A phenylalanine sat on a helix at the binding site, in a surface otherwise rich in serine, arginine and lysine. The target was the protein component of ribonuclease P from Micrococcaceae, and the binder was a helical minibinder of 88 residues. Every structure here came from a model, and every effect on binding was predicted from those structures rather than measured.

Target sequence: MNLRSVMLPAANRLRASSEFSNTVRSGVRSGRRNLVLYALVEPSGVAEKTSLPSRVGFIVAKSVGNAVVRNLVKRRLRSLAASTVLQYPFGLRIVVRALPLAATSSWQELQNDYEAGFRASLSKIPETVFAEYREGANE

Starting binder sequence: MSREELFEYLREAFLIFKRKAREGGDERAYRAFQYFLEALEEYRENPSEESKEDVYNDFLDAYVENFDDDLFELMERARKVMEEYLSQ

Co-folded model of the target and the binder:
């Protein structure tokens, strides 16, 4: 499947402003040239072994550019996030905030920063937590 | 609250945030709050799905990176008012 053709499903979109705020304030922050990525693992009790779908939210503000530019950046980031939720279908909450440089960056530059930011954030989350969520998705 | 009251609440709240940022010398916060005020006025004058999305994005950009704990109650209420205003 081509990343450029994959759409981020509605169930995997972060929408509530309180969850954007919480993710940014409490999550692991990774700053790159084109974007800042924030990630956390959804809080759940032992009784909530049925993990929530991973969700990704995007902040692409006017500081990035005009409407045409912002729409392009949003589409690219959604495509990259679609791959993330396929690989990690449960338990993650991610916010991606585009920086002004994203306006003039190539697809590959944006992809490199997204992937590096995601891996840097993941490296700070205990592996046992991730393994639990990944295995919970399938049984 | 009426649509006009929601607009005025957001406008007044962000003017307070902007003033405090300027008094504290926080140019980045000042600029982010100003961007939101501009997006808010644009949406009021030229409502569209694009200008509505701009209000939401500029709110989040300003709010999440420039949260001021001294103004916690006003900032939290502004967030709720923003969601209500855009749900119209």
């Amino acid at each position: 499947m081509n990343l450029r053709s994959v759409m981020l499903p509605a169930a995997n979109r972060l929408r509530a402003s309180s969850e954007f705020s919480n993710t940014v304030r409490s999550g692991v922050r990774s700053g790159r040239r084109n974007l800042v990525l924030y990630a956390l693992v959804e809080p759940s009790g032992v009784a909530e072994k049925t993990s929530l779908p991973s969700r990704v939210g995007f902040i692409v503000a006017k500081s990035v550019g005009n409407a045409v530019v912002r729409n392009l950046v949003k589409r690219r980031l959604r495509s990259l996030a679609a791959s993330t939720v396929l690989q990690y279908p449960f338990g993650l909450r991610i916010v991606v905030r585009a920086l002004p440089l994203a306006a003039t960056s190539s697809w590959q530059e944006l992809q490199n920063d997204y992937e590096a930011g995601f891996r840097a954030s993941l490296s700070k989350i205990p592996e046992t937590v991730f393994a639990e969520y990944r295995e919970g998705a399938n049984e | 609250m009426s649509r006009e009251e929601l607009f005025e609440y957001l406008r007044e709240a962000f003017l307070i945030f902007k003033r405090k940022a300027r008094e504290g010398g926080d140019e980045r916060a000042y600029r982010a709050f100003q961007y939101f005020l501009e997006a808010l006025e644009e949406y009021r004058e030229n409502p569209s799905e694009e200008s509505k999305e701009d209000v939401y994005n500029d709110f989040l950009d300003a709010y999440v990176e420039n949260f001021d704990d001294d103004l916690f109650e006003l900032m939290e209420r502004a967030r709720k008012v923003m969601e209500e205003y855009l749900s119209q």

That phenylalanine was the target's F20. The binder's third helix lay across it and the neighbouring target residues V24 and I59, with acidic side chains reaching the target's K62, R70, K74 and R97. The fourth helix met the target's S17, S18 and R25. Each design mutated the best binder so far, called the baseline, and was compared with it.

## Design 1: R79L

R79L compromised the predicted affinity. From the binder's fourth helix, R79 had hydrogen-bonded to the target's S17 and rested against both S17 and S18. A leucine side chain cannot form that bond, which may explain the loss, but the mutant could not be placed reliably enough to tell. The starting design remained the baseline.

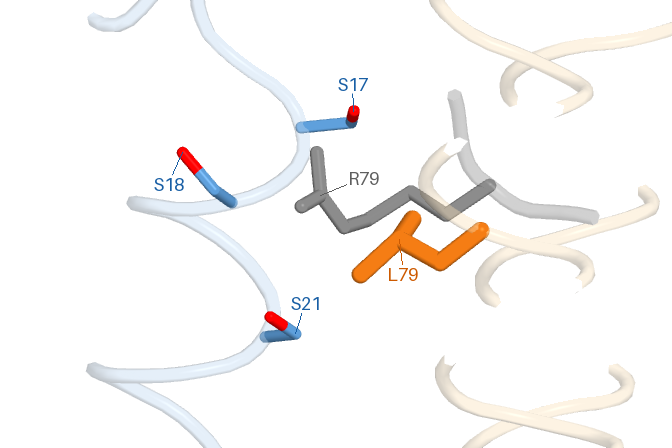
R79L beside target residues S17, S18 and S21, with the old side chain in gray, the new one in orange and the target's residues in blue. Throughout, dashed lines are the polar contacts of just the one model drawn; the description keeps to bonds found in a majority of the models.

## Design 2: L60S and F67Y

After L60S and F67Y, predicted affinity for the target was greatly reduced. The binder's L60, on the third helix, had nestled against the target's S17, F20 and I59, while its loop residue F67 leaned on the target's R25. No dependable arrangement emerged for the mutant. A small, polar serine probably covered the hydrophobic patch poorly, although the two mutations were not separated. Both were discarded.

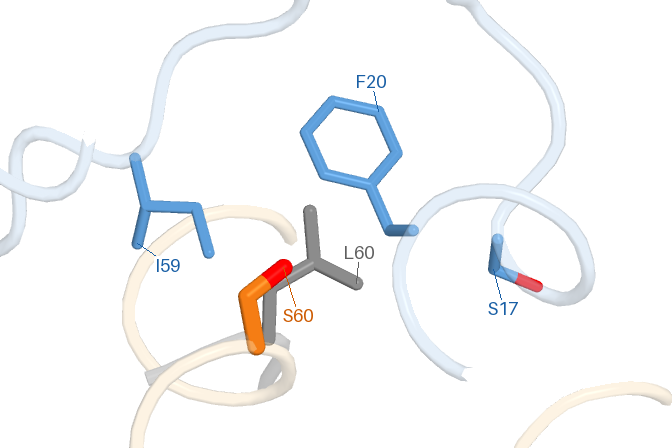
L60S, with the variant laid onto the earlier design's pose, near target residues S17, F20 and I59.

## Design 3: L60F

With L60F, the binder's modelled hold on the target tightened. Phenylalanine kept leucine's contacts with the target's S17, F20 and I59 and also reached S21, suggesting that the broader ring filled this patch better.

Elsewhere, the binder's Y56 met the target's F20, and the target's K62 gained a contact with binder Y35 and a salt bridge with binder D58. The binder also gave up D54's packing against target K62, E65's hydrogen bond to target Y38 and E83's bond to the backbone of target S17. This design became the baseline.

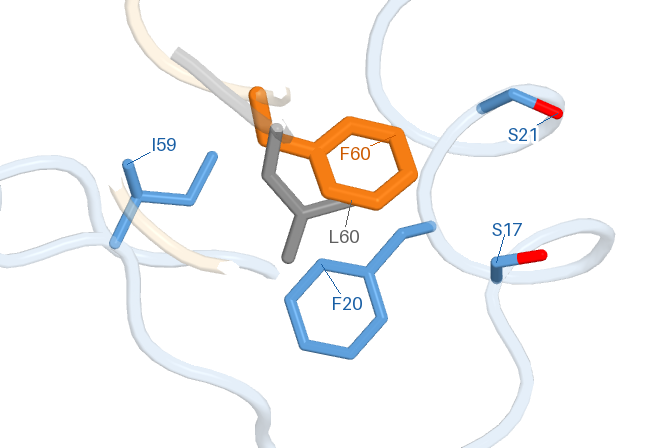
L60F among target residues S17, F20, S21 and I59.

## Design 4: V64Y

V64Y was predicted to destabilize the complex severely. One helical turn from F60, the binder's V64 had fitted against the target's V24 and R97. The mutant's position was uncertain, but a reasonable inference is that tyrosine was too large for a space that suited valine. V64 stayed.

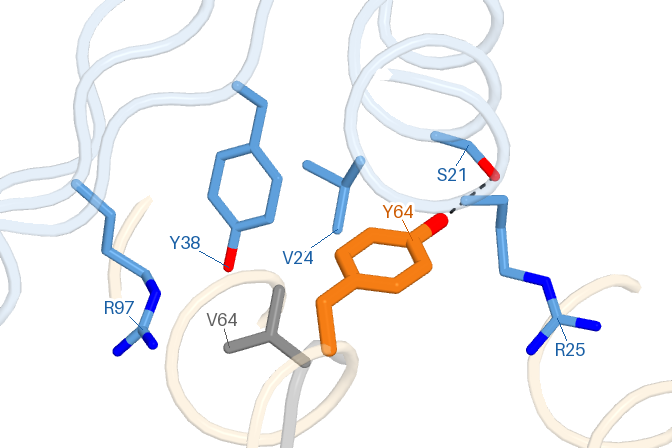
V64Y with target residues S21, V24, R25, Y38 and R97.

## Design 5: D58Q and F72E

With D58Q and F72E in place, predicted binding fell. On the third helix, glutamine preserved D58's packing and hydrogen bond to the backbone of the target's K62, and touched target A61, but lost the salt bridge to that lysine. On the fourth helix, glutamate replaced F72's packing against the target's R25 with a salt bridge.

Contacts also vanished between binder D54 and target K62, binder N57 and target A61, and binder D61 and target S63. The new charge pair apparently did not repay these losses, and neither mutation was kept.

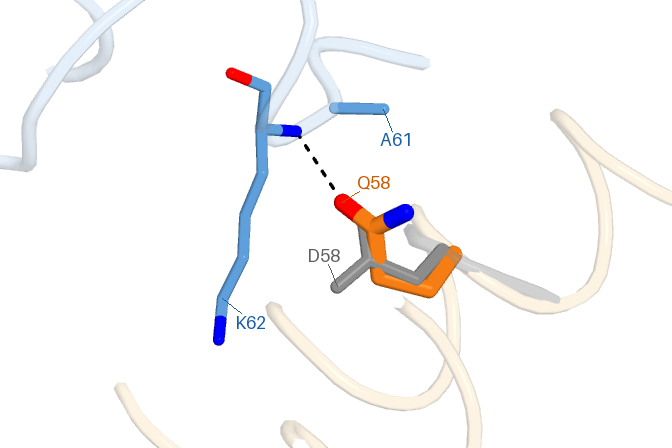
D58Q next to target residues A61 and K62.

## Design 6: E53R

For E53R, the computed verdict was strongly destabilizing for binding. The binder's E53, early in the third helix, had formed a salt bridge with the target's K74. Reversing the charge probably turned attraction into repulsion, though there was no trustworthy model of the mutant complex to confirm it. The baseline stood.

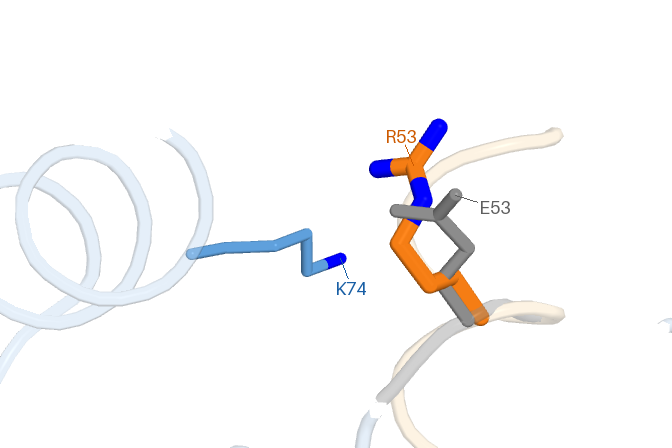
E53R near the target's K74.

## Design 7: N57L

N57L badly compromised the predicted affinity. From the third helix, the binder's N57 had hydrogen-bonded to the backbone of the target's V60 and lain against V60 and A61. Leucine is similar in size but offers a polar backbone no bonding partner. That was a plausible cause, although the mutant's placement remained unresolved. N57 was retained.

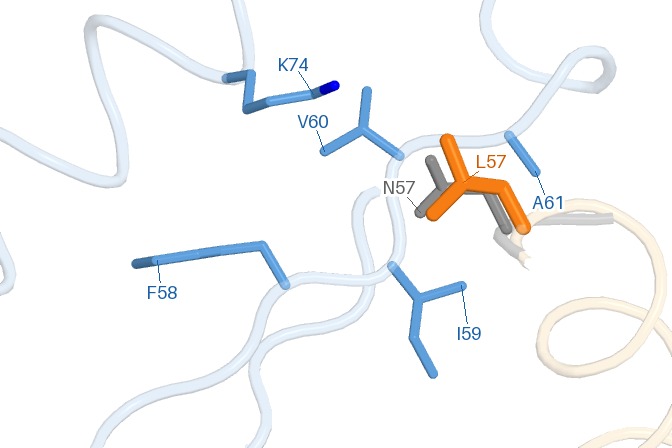
N57L with target residues F58, I59, V60, A61 and K74.

## Design 8: E53D and D61E

After E53D and D61E, predicted affinity for the target improved. The binder's shorter D53 still paired with the target's K74. Its longer E61, also on the third helix, still touched the target's A61, hydrogen-bonded to S63 and formed a salt bridge with R97. These unchanged partners did not explain the gain, and neither mutation could be credited alone. Both entered the baseline.

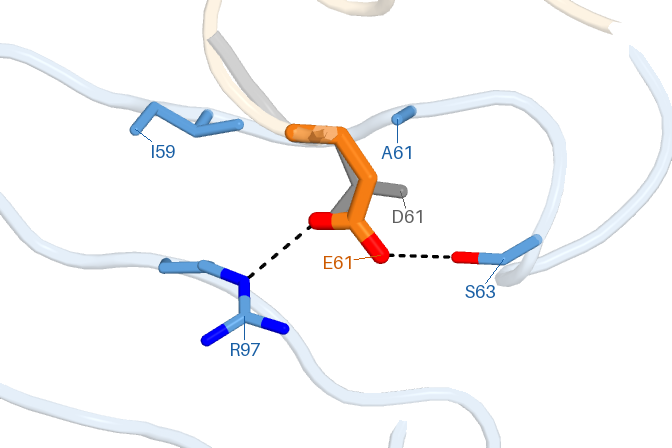
D61E among target residues I59, A61, S63 and R97.

## Design 9: Y56F

With Y56F, the binder was predicted to grip the target more tightly. On the third helix, Y56 had hydrogen-bonded to the backbone of the target's R15 and S17. Removing its hydroxyl ended those bonds but left the ring against the target's S17 and F20. A hydroxyl must shed water to enter an interface, and perhaps these bonds had not covered that cost. Y56F was carried forward.

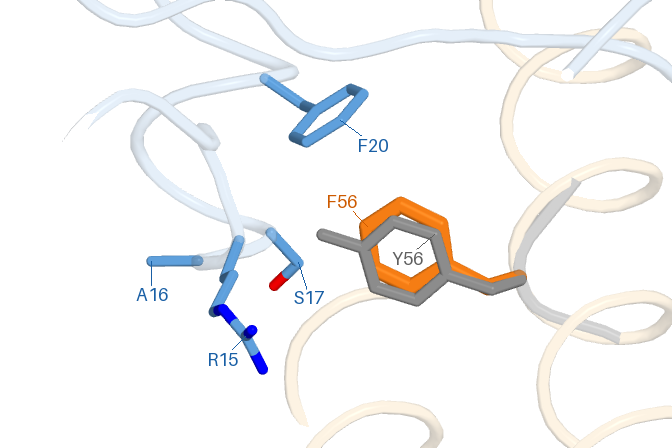
Y56F beside target residues R15, A16, S17 and F20.

## Design 10: D54N and Y63L

Together, D54N and Y63L greatly destabilized the modelled complex. Both lay on the third helix. D54's salt bridges to the target's K62 and R70 gave way to a hydrogen bond with R70. Y63 had spread across the target's S21, V24 and R25, whereas leucine found no lasting partner.

Binder D58 also lost its packing against target K62, and binder E61 its bond to target S63. Lost charge and lost surface coverage may both have mattered, and the pair was dropped.

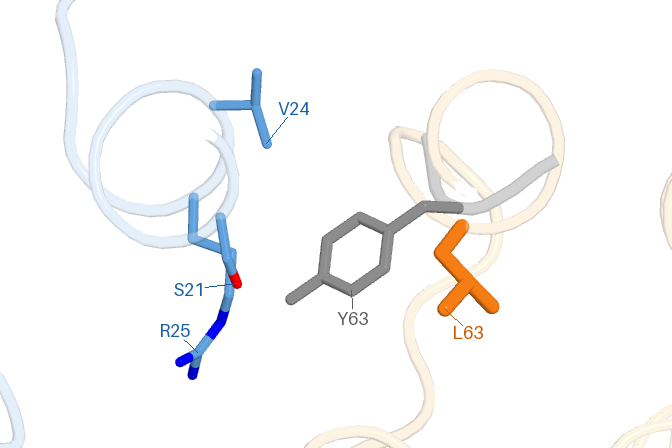
Y63L near target residues S21, V24 and R25.

## Design 11: Y35H and N57I

With Y35H and N57I in place, predicted binding fell sharply. On the binder's second helix, histidine kept Y35's contact with the target's K62 but not with S63. Isoleucine lay against the target's I59, V60 and A61 without N57's bond to the V60 backbone, and binder D58 lost its bond to the backbone of target K62. As with N57L, a hydrophobic side chain seemed a poor substitute for backbone recognition, though Y35H may have contributed. Neither was kept.

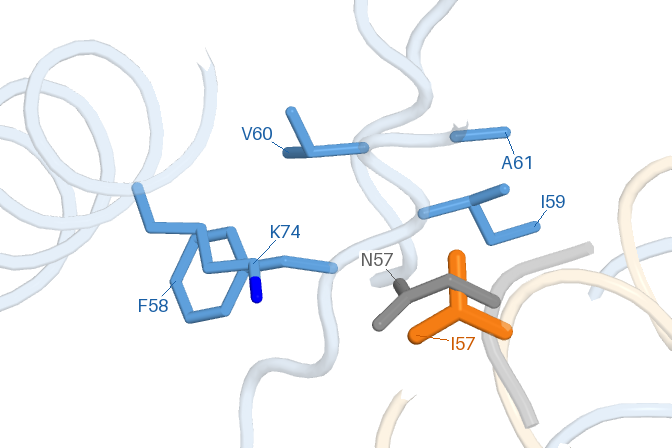
N57I with target residues F58, I59, V60, A61 and K74.

## Design 12: F56R and F60L

The prediction for F56R with F60L was a large destabilization of binding. Arginine did not maintain F56's contacts with the target's S17 and F20, while leucine kept F60's contacts with target F20 and I59 but lost S17 and S21. Binder E76 gained a hydrogen bond to target S21, and binder Y63 lost touch with target V24. Design 3 had already favored phenylalanine over leucine at position 60, and removing the neighbouring ring probably added to the cost. Both phenylalanines stayed.

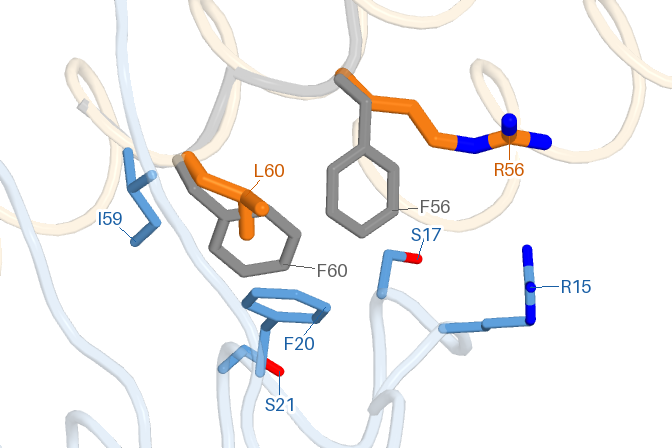
F60L and F56R among target residues R15, S17, F20, S21 and I59.

## Design 13: Y35R and E83R

Y35R and E83R severely compromised the expected affinity. The binder's Y35 had rested against the target's K62 and S63, and its E83, on the fourth helix, had hydrogen-bonded to the target's S17. The mutant had no convincing bound position. Adding positive charge against a basic target was a likely problem, as was losing the old contacts. The baseline was unchanged.

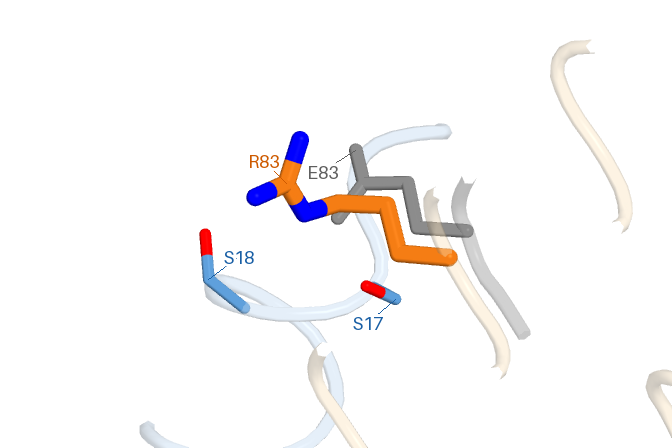
E83R beside target residues S17 and S18.

## Design 14: L6A

After L6A, predicted affinity for the target was about the same. On the binder's first helix, neither leucine nor alanine consistently touched the target, which probably explained the indifference. The mutation was not carried forward.

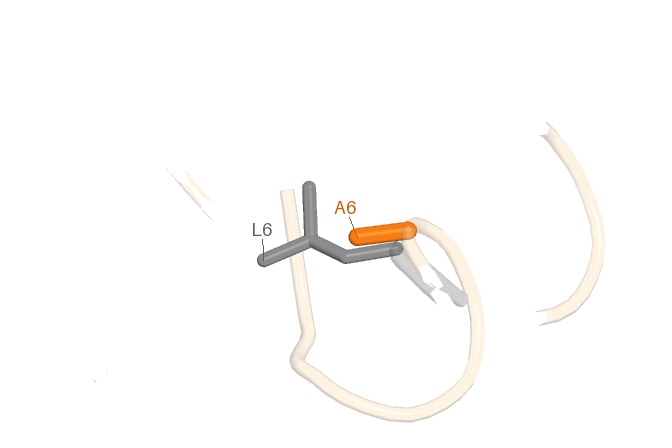
L6A, with no target residue close enough to be drawn.

## Design 15: Y35K

With Y35K, the binder's predicted hold loosened greatly. Lysine lost the ring's contacts with the target's K62 and S63, and binder D58 lost its packing and salt bridge with target K62. New contacts, from binder E50, D54 and R79 to target R70, K62 and S21 respectively, did not make up for this. Taken with the histidine and arginine variants, this single mutation suggested that tyrosine suited the spot and another positive charge did not. Y35 stayed.

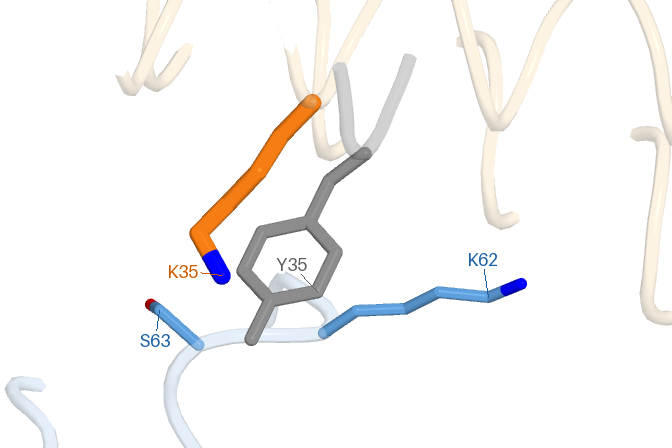
Y35K near target residues K62 and S63.

## Design 16: A39R and E61S

A39R with E61S was computed to destabilize the complex heavily. On the second helix, A39 had only grazed the target's K62, whereas arginine pressed a like charge against it. Serine merely brushed the target's I59 and A61, losing E61's bonds to target S63 and R97. Binder D58 again lost its packing and salt bridge with target K62. Either mutation could have spoiled the charge match, and both were discarded.

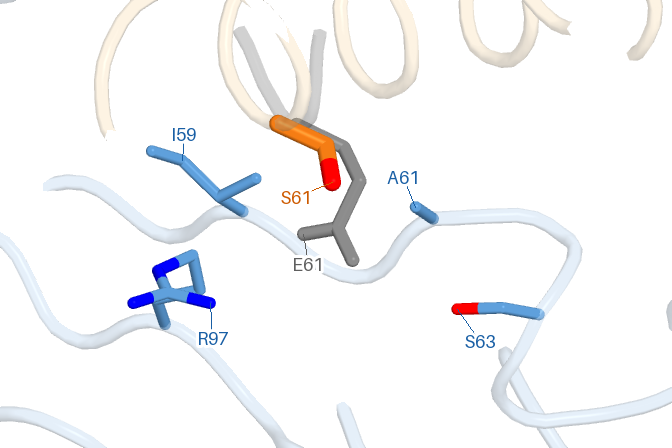
E61S with target residues I59, A61, S63 and R97.

## Design 17: A39S and F67K

With A39S and F67K in place, predicted binding rose. Serine, like alanine, scarcely reached the target's K62, and lysine gave up F67's contact with the target's R25 without finding a regular partner. The target's K62 gained a salt bridge with binder E42 and lost the one with binder D58, while binder N57 ceased touching target A61. The mutated residues' own contacts did not explain the improvement. Both joined the baseline.

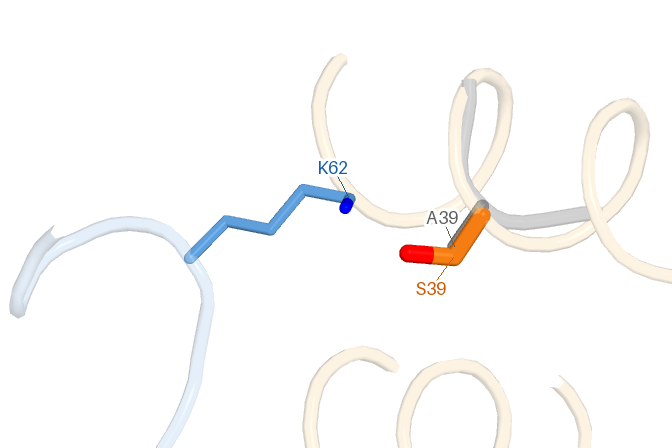
A39S near the target's K62.

## Design 18: F60W and R79H

For F60W with R79H, the predicted verdict was destabilizing for binding. Tryptophan touched the same target residues as F60. Histidine hydrogen-bonded to the side chain and backbone of the target's S17 but lacked R79's contact with target S18.

Binder D54 gained a salt bridge with target K62, and binder E83 settled against target S17, but binder F56 and Y63 lost contact with target S17 and S21 respectively. The larger ring may have crowded its neighbours, or histidine may have replaced arginine poorly. Neither was kept.

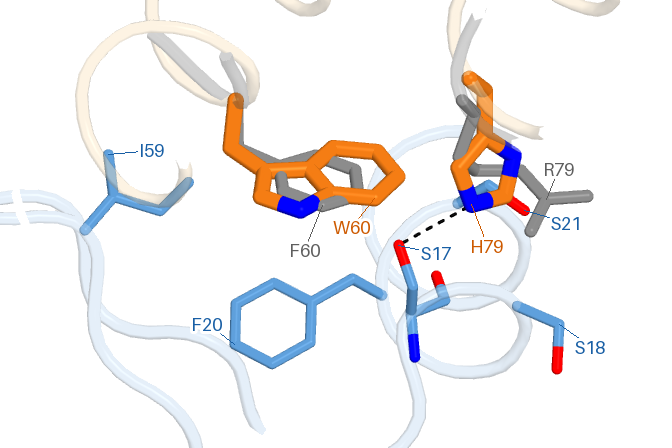
F60W and R79H among target residues S17, S18, F20, S21 and I59.

## The resulting binder

The best overall was design 17, which carried A39S, E53D, Y56F, L60F, D61E and F67K. It was predicted to bind far better than the starting design, and its interface was modelled with confidence.

Final binder sequence: MSREELFEYLREAFLIFKRKAREGGDERAYRAFQYFLESLEEYRENPSEESKDDVFNDFFEAYVENKDDDLFELMERARKVMEEYLSQ

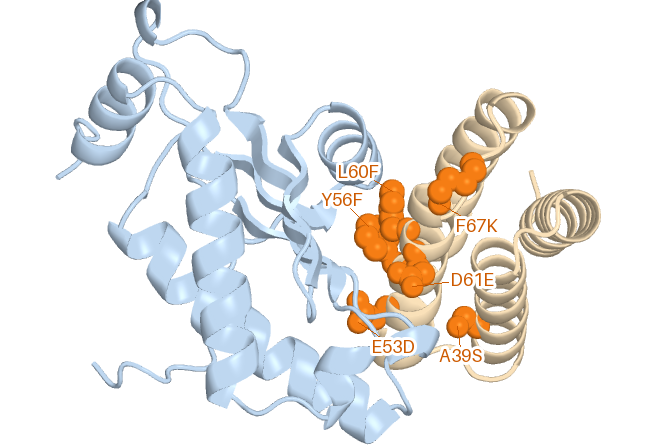
The whole final complex, with the target in pale blue, the binder in pale orange and the side chains that differ from the start as orange spheres.

## What the target wanted

The predictions favored a binder whose third helix covered the target's F20, V24 and I59 with well-fitted side chains. Phenylalanine did better than tyrosine at binder position 56 and better than leucine at 60, while compact valine did far better than tyrosine at 64. Tyrosine at 63 extended the covered surface, though it was changed only in a pair. Binder position 57 favored asparagine, which could bond to the target's backbone.

Around that centre, the predictions favored acids facing the target's basic residues: binder D53 with target K74, D54 with target R70, E61 and E65 with target R97, and E42 and D58 around target K62. On the flanks, binder Y35 lay against the target's K62 and S63, binder F72 met the target's R25, and binder R79 and E83 hydrogen-bonded to the target's S17.

The changes to avoid, by these predictions, were positive charge at binder positions 35 and 53, a bulky ring at 64, and hydrophobic replacements for the hydrogen-bonding residues at 57 and 79. Paired mutations also argued, less directly, against neutralizing the binder's acids at 54, 58 and 61 or placing a small polar side chain at 60.